# Fitting a minibinder to a Microbispora STAS domain

A helical cysteine marks this binding site, which it shares with a cluster of leucines and several arginines. The target is a STAS domain-containing protein from Microbispora, and the sequence shown may be just one domain of it.

Target: MRIQITSAEPALTVALGGDLDRAGVPEFRAFLSRTLAAHPPGPVRVDLSEVGFMDCAGSRSLLWADARVREWGGTATFARPSPPVLRLLRLLGLDRTLLLCGGDVATPTPVPTAVPTTGPAAAGREVRPGRD

Starting 82-residue minibinder: SPKFSEEELRDILRRVFRENGLEDLAEIAGGNLAEQFADAESDEELYIRFKETAKMLGGDDPERPSFLASFKKAVRRERRRR

Predicted structure:
């Protein structure tokens, strides 16, 4: 896993790349903790666009990061999850817990709002905008 | 023969997550999966669906029991509580 950090207005951006898994989680947690300690409280954007793979440990680290940013006095957003990352977050229900944005996050399954049961693939299929 | 209710499935899935050291996910993921599994008509169907879910959870620790084994144990335990 590669960790990059950008400090810019309006938010601190922590960009992650590669694999966010059991091997990479300890480095992410240590990096975020040091970064928050070095900056005043405010919005934090965790950019996931370069994360190609994430496992259950990675998902838990995002939940942990959300709590840590909140305890620090800020608000975390999780930007641009790739299709495989978004698929895992949705499986775990974390798409309803974390503030997601960018990428395919705003592309819903064919949901009841526009297409009833006949439109959405039985229970609202549009879980893959091209790659789900 | 009886299907599990969504509430019973939620209890089963919370146990699976807790027993696998995933207490922080137990409420959120347990509830989310229970909703998805509520229309399963048999334990065999539950096992098939959960096997697919376990593959997606990924990141297997080679020294951990499989999620599927934990799930089957939890289902059998819930059946015996009656």

All structures and binding outcomes here are computed; none is measured.

At the start, the binder's second helix lies across target R60, L63 and the stretch from R90 to R96, while its third meets target C56, R87, L91 and L92. Each candidate is built from, and compared with, the best design so far, called the template. Substitutions always refer to the binder.

## 1. L33→F/D61→N

This candidate scores below the template. In the second helix, binder L33 only grazes target L91, whereas phenylalanine packs against it, as binder L57 now does too. However, binder N32 loses its hydrogen bond to the backbone of target R90. Loop position 61 has no lasting contact either way. The added packing may not repay the lost bond, though the two substitutions cannot be judged separately.

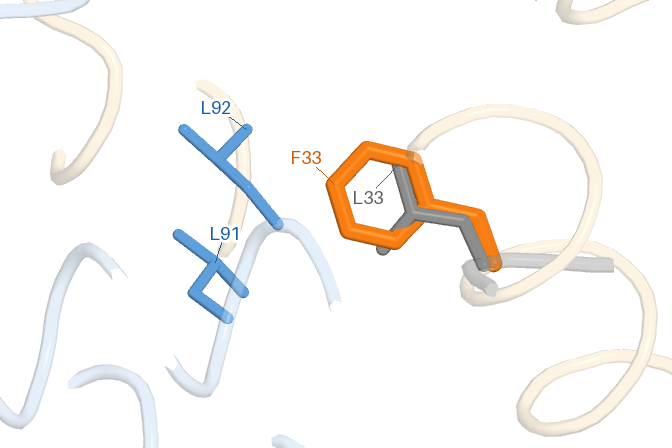
L33→F near target L91 and L92, with the old binder overlaid on the new model: old side chain gray, new orange, target residues blue. In every panel, a dashed line is a polar contact in that particular model; the discussion ignores those that don't recur across predictions.

## 2. L25→D

Aspartate scores far below the template. Binder L25, in the second helix, rests against target R60 and L94; without it, the binder cannot be placed reliably. A negative charge might seem a natural partner for arginine, but arginine also has a hydrocarbon stem, and this position probably needs a nonpolar side chain to cover that stem and the nearby leucine.

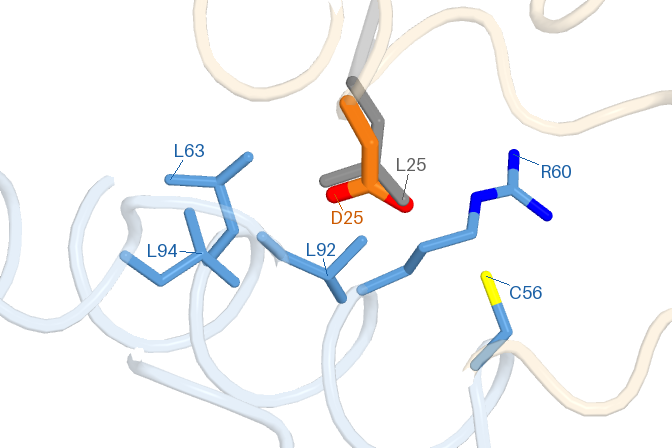
L25→D overlaid on the template's complex, near target R60, L63, L92 and L94.

## 3. G31→R/T53→V

The pair scores above the template and is carried forward. In the third helix, binder position 53 packs against target L91 before and after. Valine replaces threonine's hydroxyl with a methyl, plausibly a better neighbor for leucine. Position 31 makes no persistent target contact, although arginine may steady the second helix better than glycine. Either substitution could account for the gain.

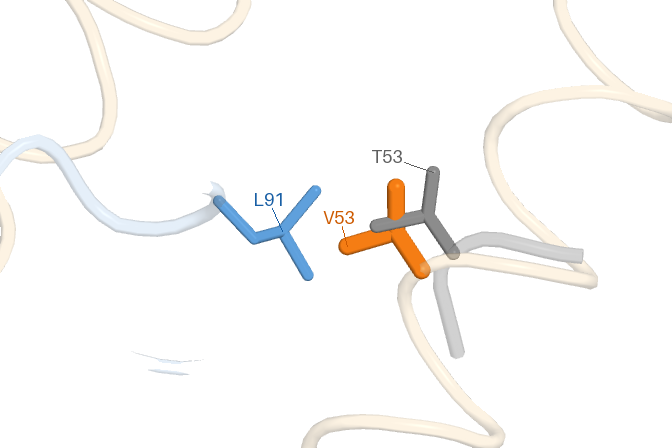
T53→V beside target L91.

## 4. N32→D

This substitution falls far below the template. From the second helix, binder N32 hydrogen-bonds to the backbone of target R90 and L91 and packs against L92 and G93. Aspartate keeps the G93 contact and forms a salt bridge with target R96, but loses both backbone bonds and sits near negatively charged target D95. The likely costs are that repulsion and aspartate's inability to donate hydrogen bonds to backbone carbonyls.

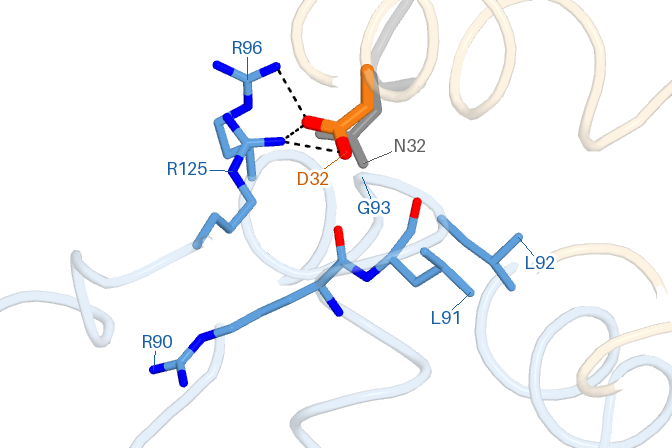
N32→D near target R90 through G93 and R96, with the old binder overlaid on the new model.

## 5. L22→M/G58→F

Scoring above the template, this candidate takes its place. In the loop before the second helix, binder L22 touches target C56 and R60; methionine keeps only R60. At the end of the third helix, phenylalanine brushes target C56 where glycine had no stable contact. Binder D61 and E63 also gain salt bridges to target R22. These new pairings may explain the improvement, but neither substitution is isolated.

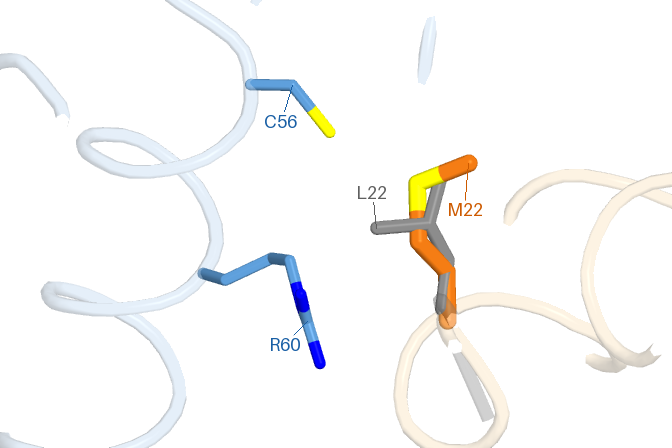
L22→M beside target C56 and R60.

## 6. L25→Y/G59→H

The result is far below the template. Tyrosine keeps target R60 and reaches C56, L63 and L92, but gives up L94. Histidine, in a binder loop, adds packing against target F53, and binder M22 picks up target C56. Meanwhile, binder F17 loses its contact with target L92. Touching more residues need not mean fitting better: the bulky ring may disturb neighboring packing, though histidine could share the blame.

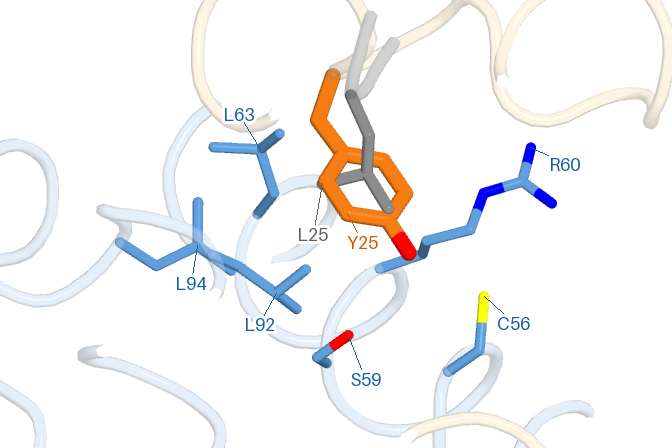
L25→Y among target C56, R60, L63, L92 and L94.

## 7. L25→Q/N32→M

Together these score far below the template, and no dependable binding arrangement emerges. Glutamine puts a polar amide where leucine met target R60 and L94. Methionine's side chain cannot make asparagine's hydrogen bonds to the backbone of target R90 and L91, and its length may crowd that stretch. Either could be disruptive.

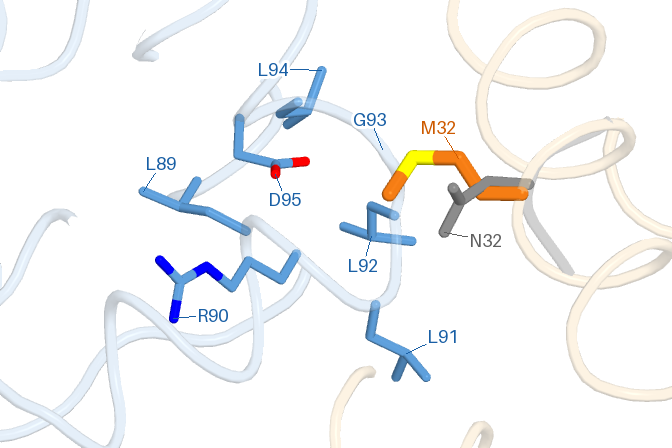
N32→M overlaid on the template's complex, near target L89 through D95.

## 8. F17→P

Proline scores below the template. Binder F17 reaches from the first helix to target L92, a contact that proline loses. The binder shifts, bringing its M22 against target C56 and its L57 against target L88. Those gains apparently cannot offset removing the ring and putting a poor helix former in its place.

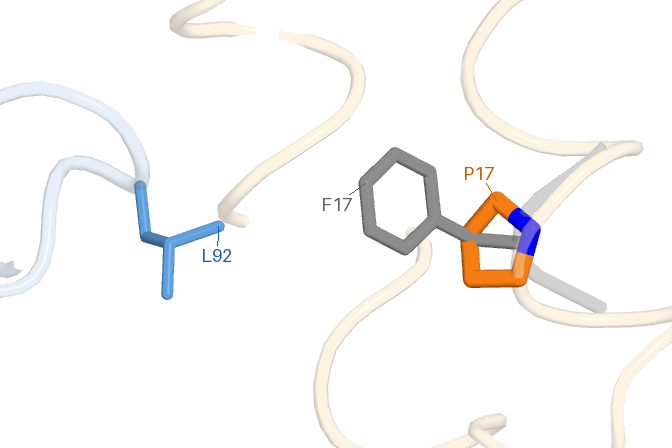
F17→P near target L92.

## 9. N32→A

Alanine scores above the template and is kept. It gives up asparagine's hydrogen bonds to the backbone of target R90 and L91 and only lightly touches L91, L92 and G93. Elsewhere, binder Q36 gains a hydrogen bond to the backbone of target L91, and binder I28 reaches target T97. A small, uncharged, helix-favoring residue seems to let the second helix settle more comfortably, with a neighbor taking over the backbone bonding.

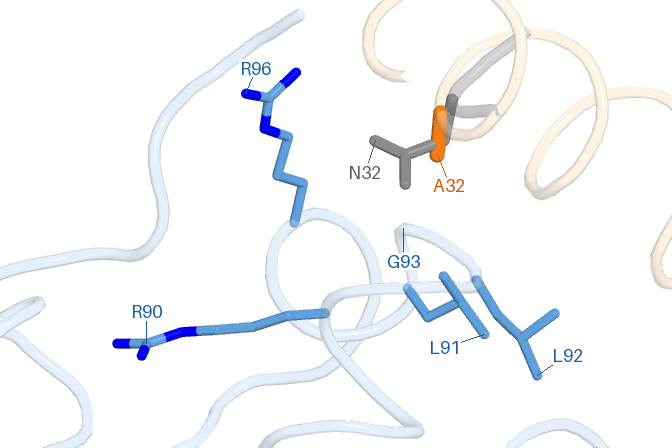
N32→A near target R90, L91, L92, G93 and R96.

## 10. F17→T/L25→M

This combination lands far below the template. Threonine loses phenylalanine's contact with target L92, while methionine retains target R60 and L94 and adds L92. The surrounding packing changes too: binder M22 trades target R60 for C56, and binder A32 packs on target L92 as binder A29 leaves it. Nonpolar character at 25 evidently cannot rescue this pair, but methionine's own effect remains unknown.

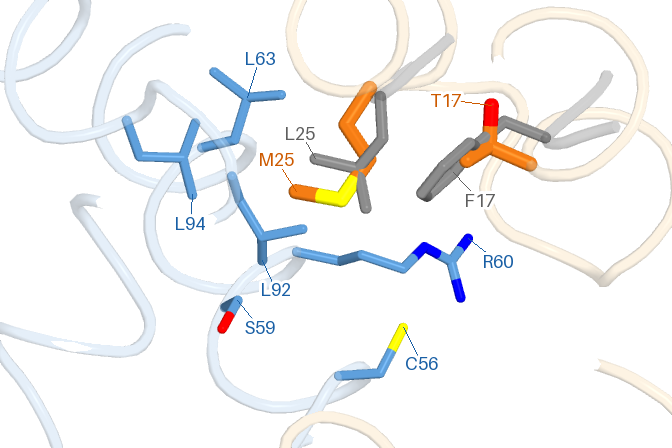
F17→T/L25→M near target C56, R60, L63, L92 and L94.

## 11. M22→L/I28→V

The candidate scores about level with the template, which stays. Restoring leucine at 22 recovers target C56 alongside R60. In the second helix, binder I28 spans target L63, G93, L94 and T97; the shorter valine keeps only G93 and L94. Those two contacts may be the ones that matter most, or a gain at 22 may mask a loss at 28.

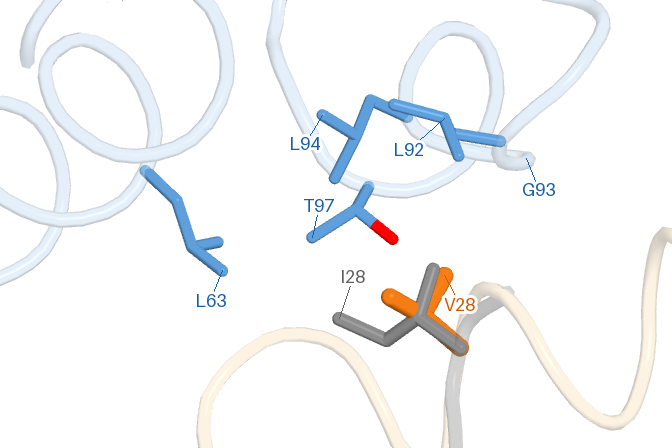
I28→V among target L63, L92, G93, L94 and T97.

## 12. I28→W/A32→F

These aromatics score far below the template and leave the binder's placement uncertain. The residues they replace lie one helical turn apart, both facing target G93. Glycine has no side chain, so the helix can approach the target backbone closely here, and two large rings probably obstruct that approach.

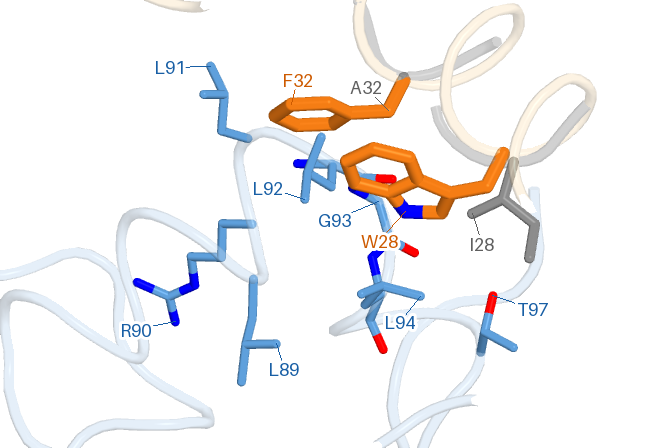
I28→W/A32→F overlaid on the template's complex, near target L89 through L94 and T97.

## 13. I28→K/Q36→N

Here the score drops far below the template's. Lysine keeps only target T97, abandoning L63, G93 and L94. Asparagine, one carbon shorter than glutamine, loses the hydrogen bond to the backbone of target L91. A new backbone-to-backbone bond between binder A29 and target L92 does not compensate. Both a charge beside the leucines and the shorter reach at 36 are plausible costs.

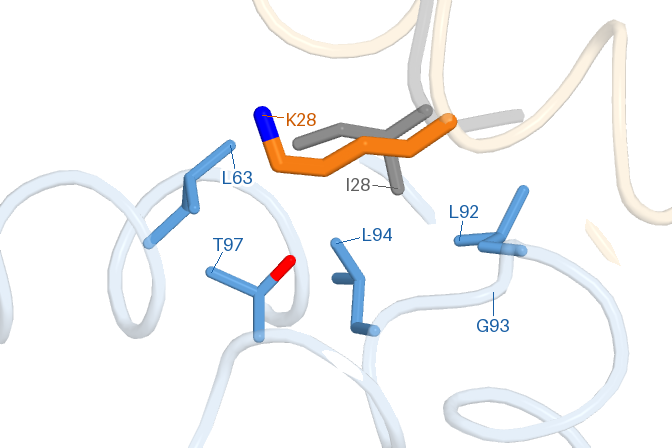
I28→K near target L63, L92, G93, L94 and T97.

## 14. L25→G/I28→L

The pair scores far below the template, with no trustworthy model of the complex. Glycine removes the side chain that met target R60 and L94 and may loosen the helix. Leucine at 28 stays nonpolar but branches differently from isoleucine. The loss at 25 is the likelier cause, although this candidate cannot establish that.

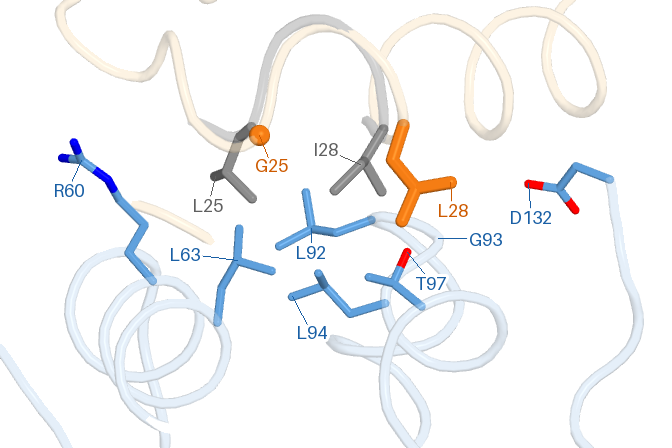
L25→G/I28→L overlaid on the template's complex, near target R60, L63, L94 and T97.

## 15. F17→L/E35→P

This candidate comes in below the template. Leucine fails to keep phenylalanine's contact with target L92, and proline removes binder E35's salt bridge to target R96. Binder Q36 and V53 also lose their contacts with target L91. Proline may distort the second helix, though its effect is entangled with the change at 17.

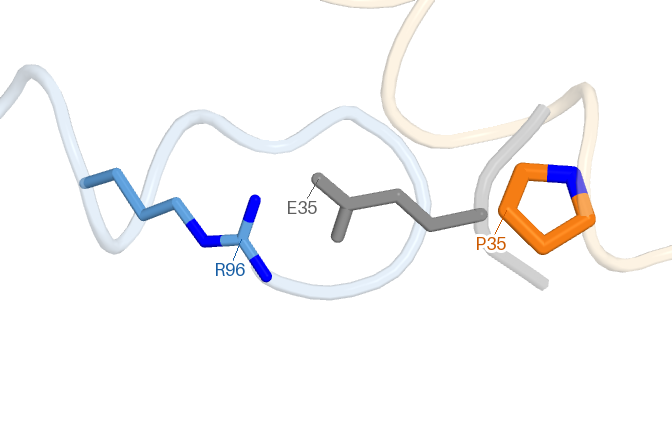
E35→P near target R96.

## 16. F17→Y

Tyrosine alone scores below the template. It adds just a hydroxyl, yet the ring's packing against target L92 fades to a glancing touch. The position appears to want both phenylalanine's shape and its wholly nonpolar surface.

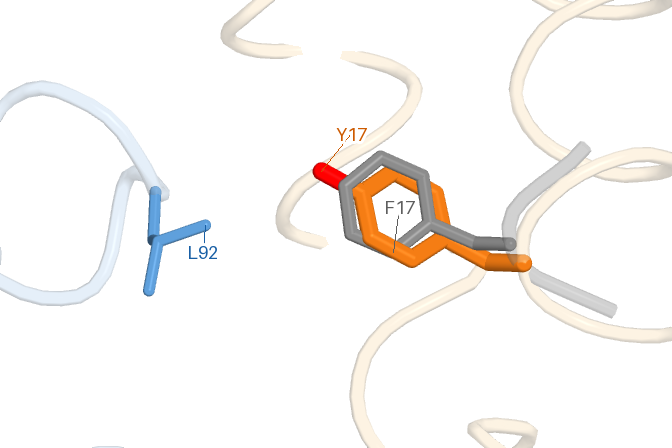
F17→Y beside target L92.

## 17. F17→N/R31→G

These substitutions score far below the template, and the binder shifts on the target. Small, polar asparagine loses the contact with target L92. Position 31 has no sustained target contact as either residue, so any cost of restoring glycine is presumably indirect, perhaps through a more flexible helix.

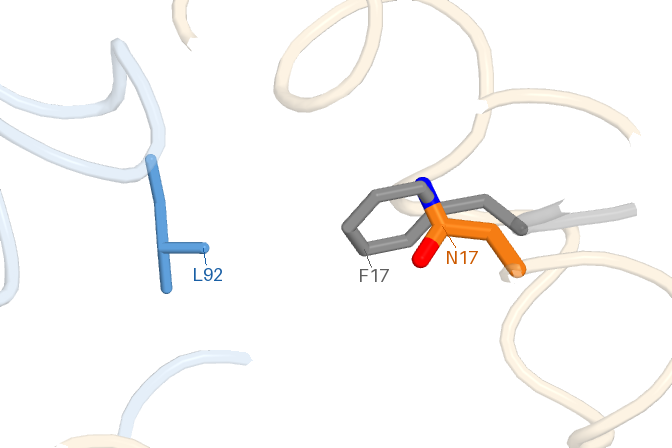
F17→N near target L92.

## 18. A29→K/L57→M

The score is far below the template's, and the modelling finds no convincing placement. Binder A29, in the second helix, packs against target L92. Binder L57, in the third, packs against target L92 and C56 and forms a backbone-to-backbone hydrogen bond with C56. A long, charged lysine probably fits poorly in alanine's space, but methionine's contribution cannot be separated.

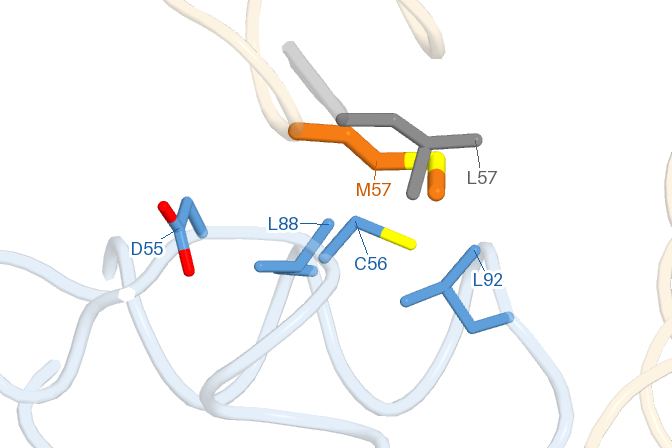
L57→M near target D55, C56, L88 and L92.

## The resulting design

Candidate 9 is the best overall, carrying L22→M/G31→R/N32→A/T53→V/G58→F. It scores far above the starting design, and its interface is predicted with confidence.

Final binder: SPKFSEEELRDILRRVFRENGMEDLAEIAGRALAEQFADAESDEELYIRFKEVAKMLFGDDPERPSFLASFKKAVRRERRRR

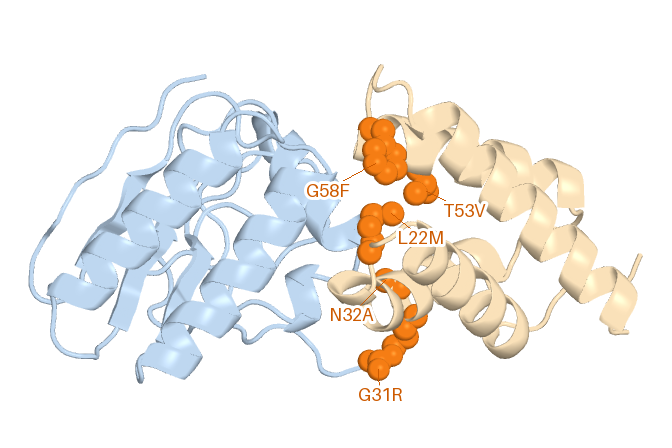
The final complex, with the target pale blue, the binder pale orange and side chains that differ from the start shown as orange spheres.

## What this target wants

The predictions favor a close, nonpolar fit over the target's leucines. Binder F17, A29 and L57 gather around target L92; L33, V53 and M56 cover target L91; and L25 and I28 share target L94. Phenylalanine is preferred at 17 and leucine at 25, although only aspartate was tried alone at 25. Position 28 suits a branched nonpolar residue, isoleucine or perhaps valine, and 32 does best with small, uncharged alanine. Binder M22 rests on target R60, where leucine may also serve, and F58 packs against target C56.

Polar contacts surround this patch. The favored design pairs binder D24, E35 and D61 with target R60, R96 and R22, respectively. Binder Q36 hydrogen-bonds to the backbone of target L91, while the backbones of binder G21 and L57 bond to target R60 and C56.

The predictions argue against aspartate at 25 or 32 and against replacing F17, even with tyrosine. Less directly, from paired substitutions, they discourage large rings at 25, 28 and 32, lysine at 28 or 29, and glycine or proline within the second helix.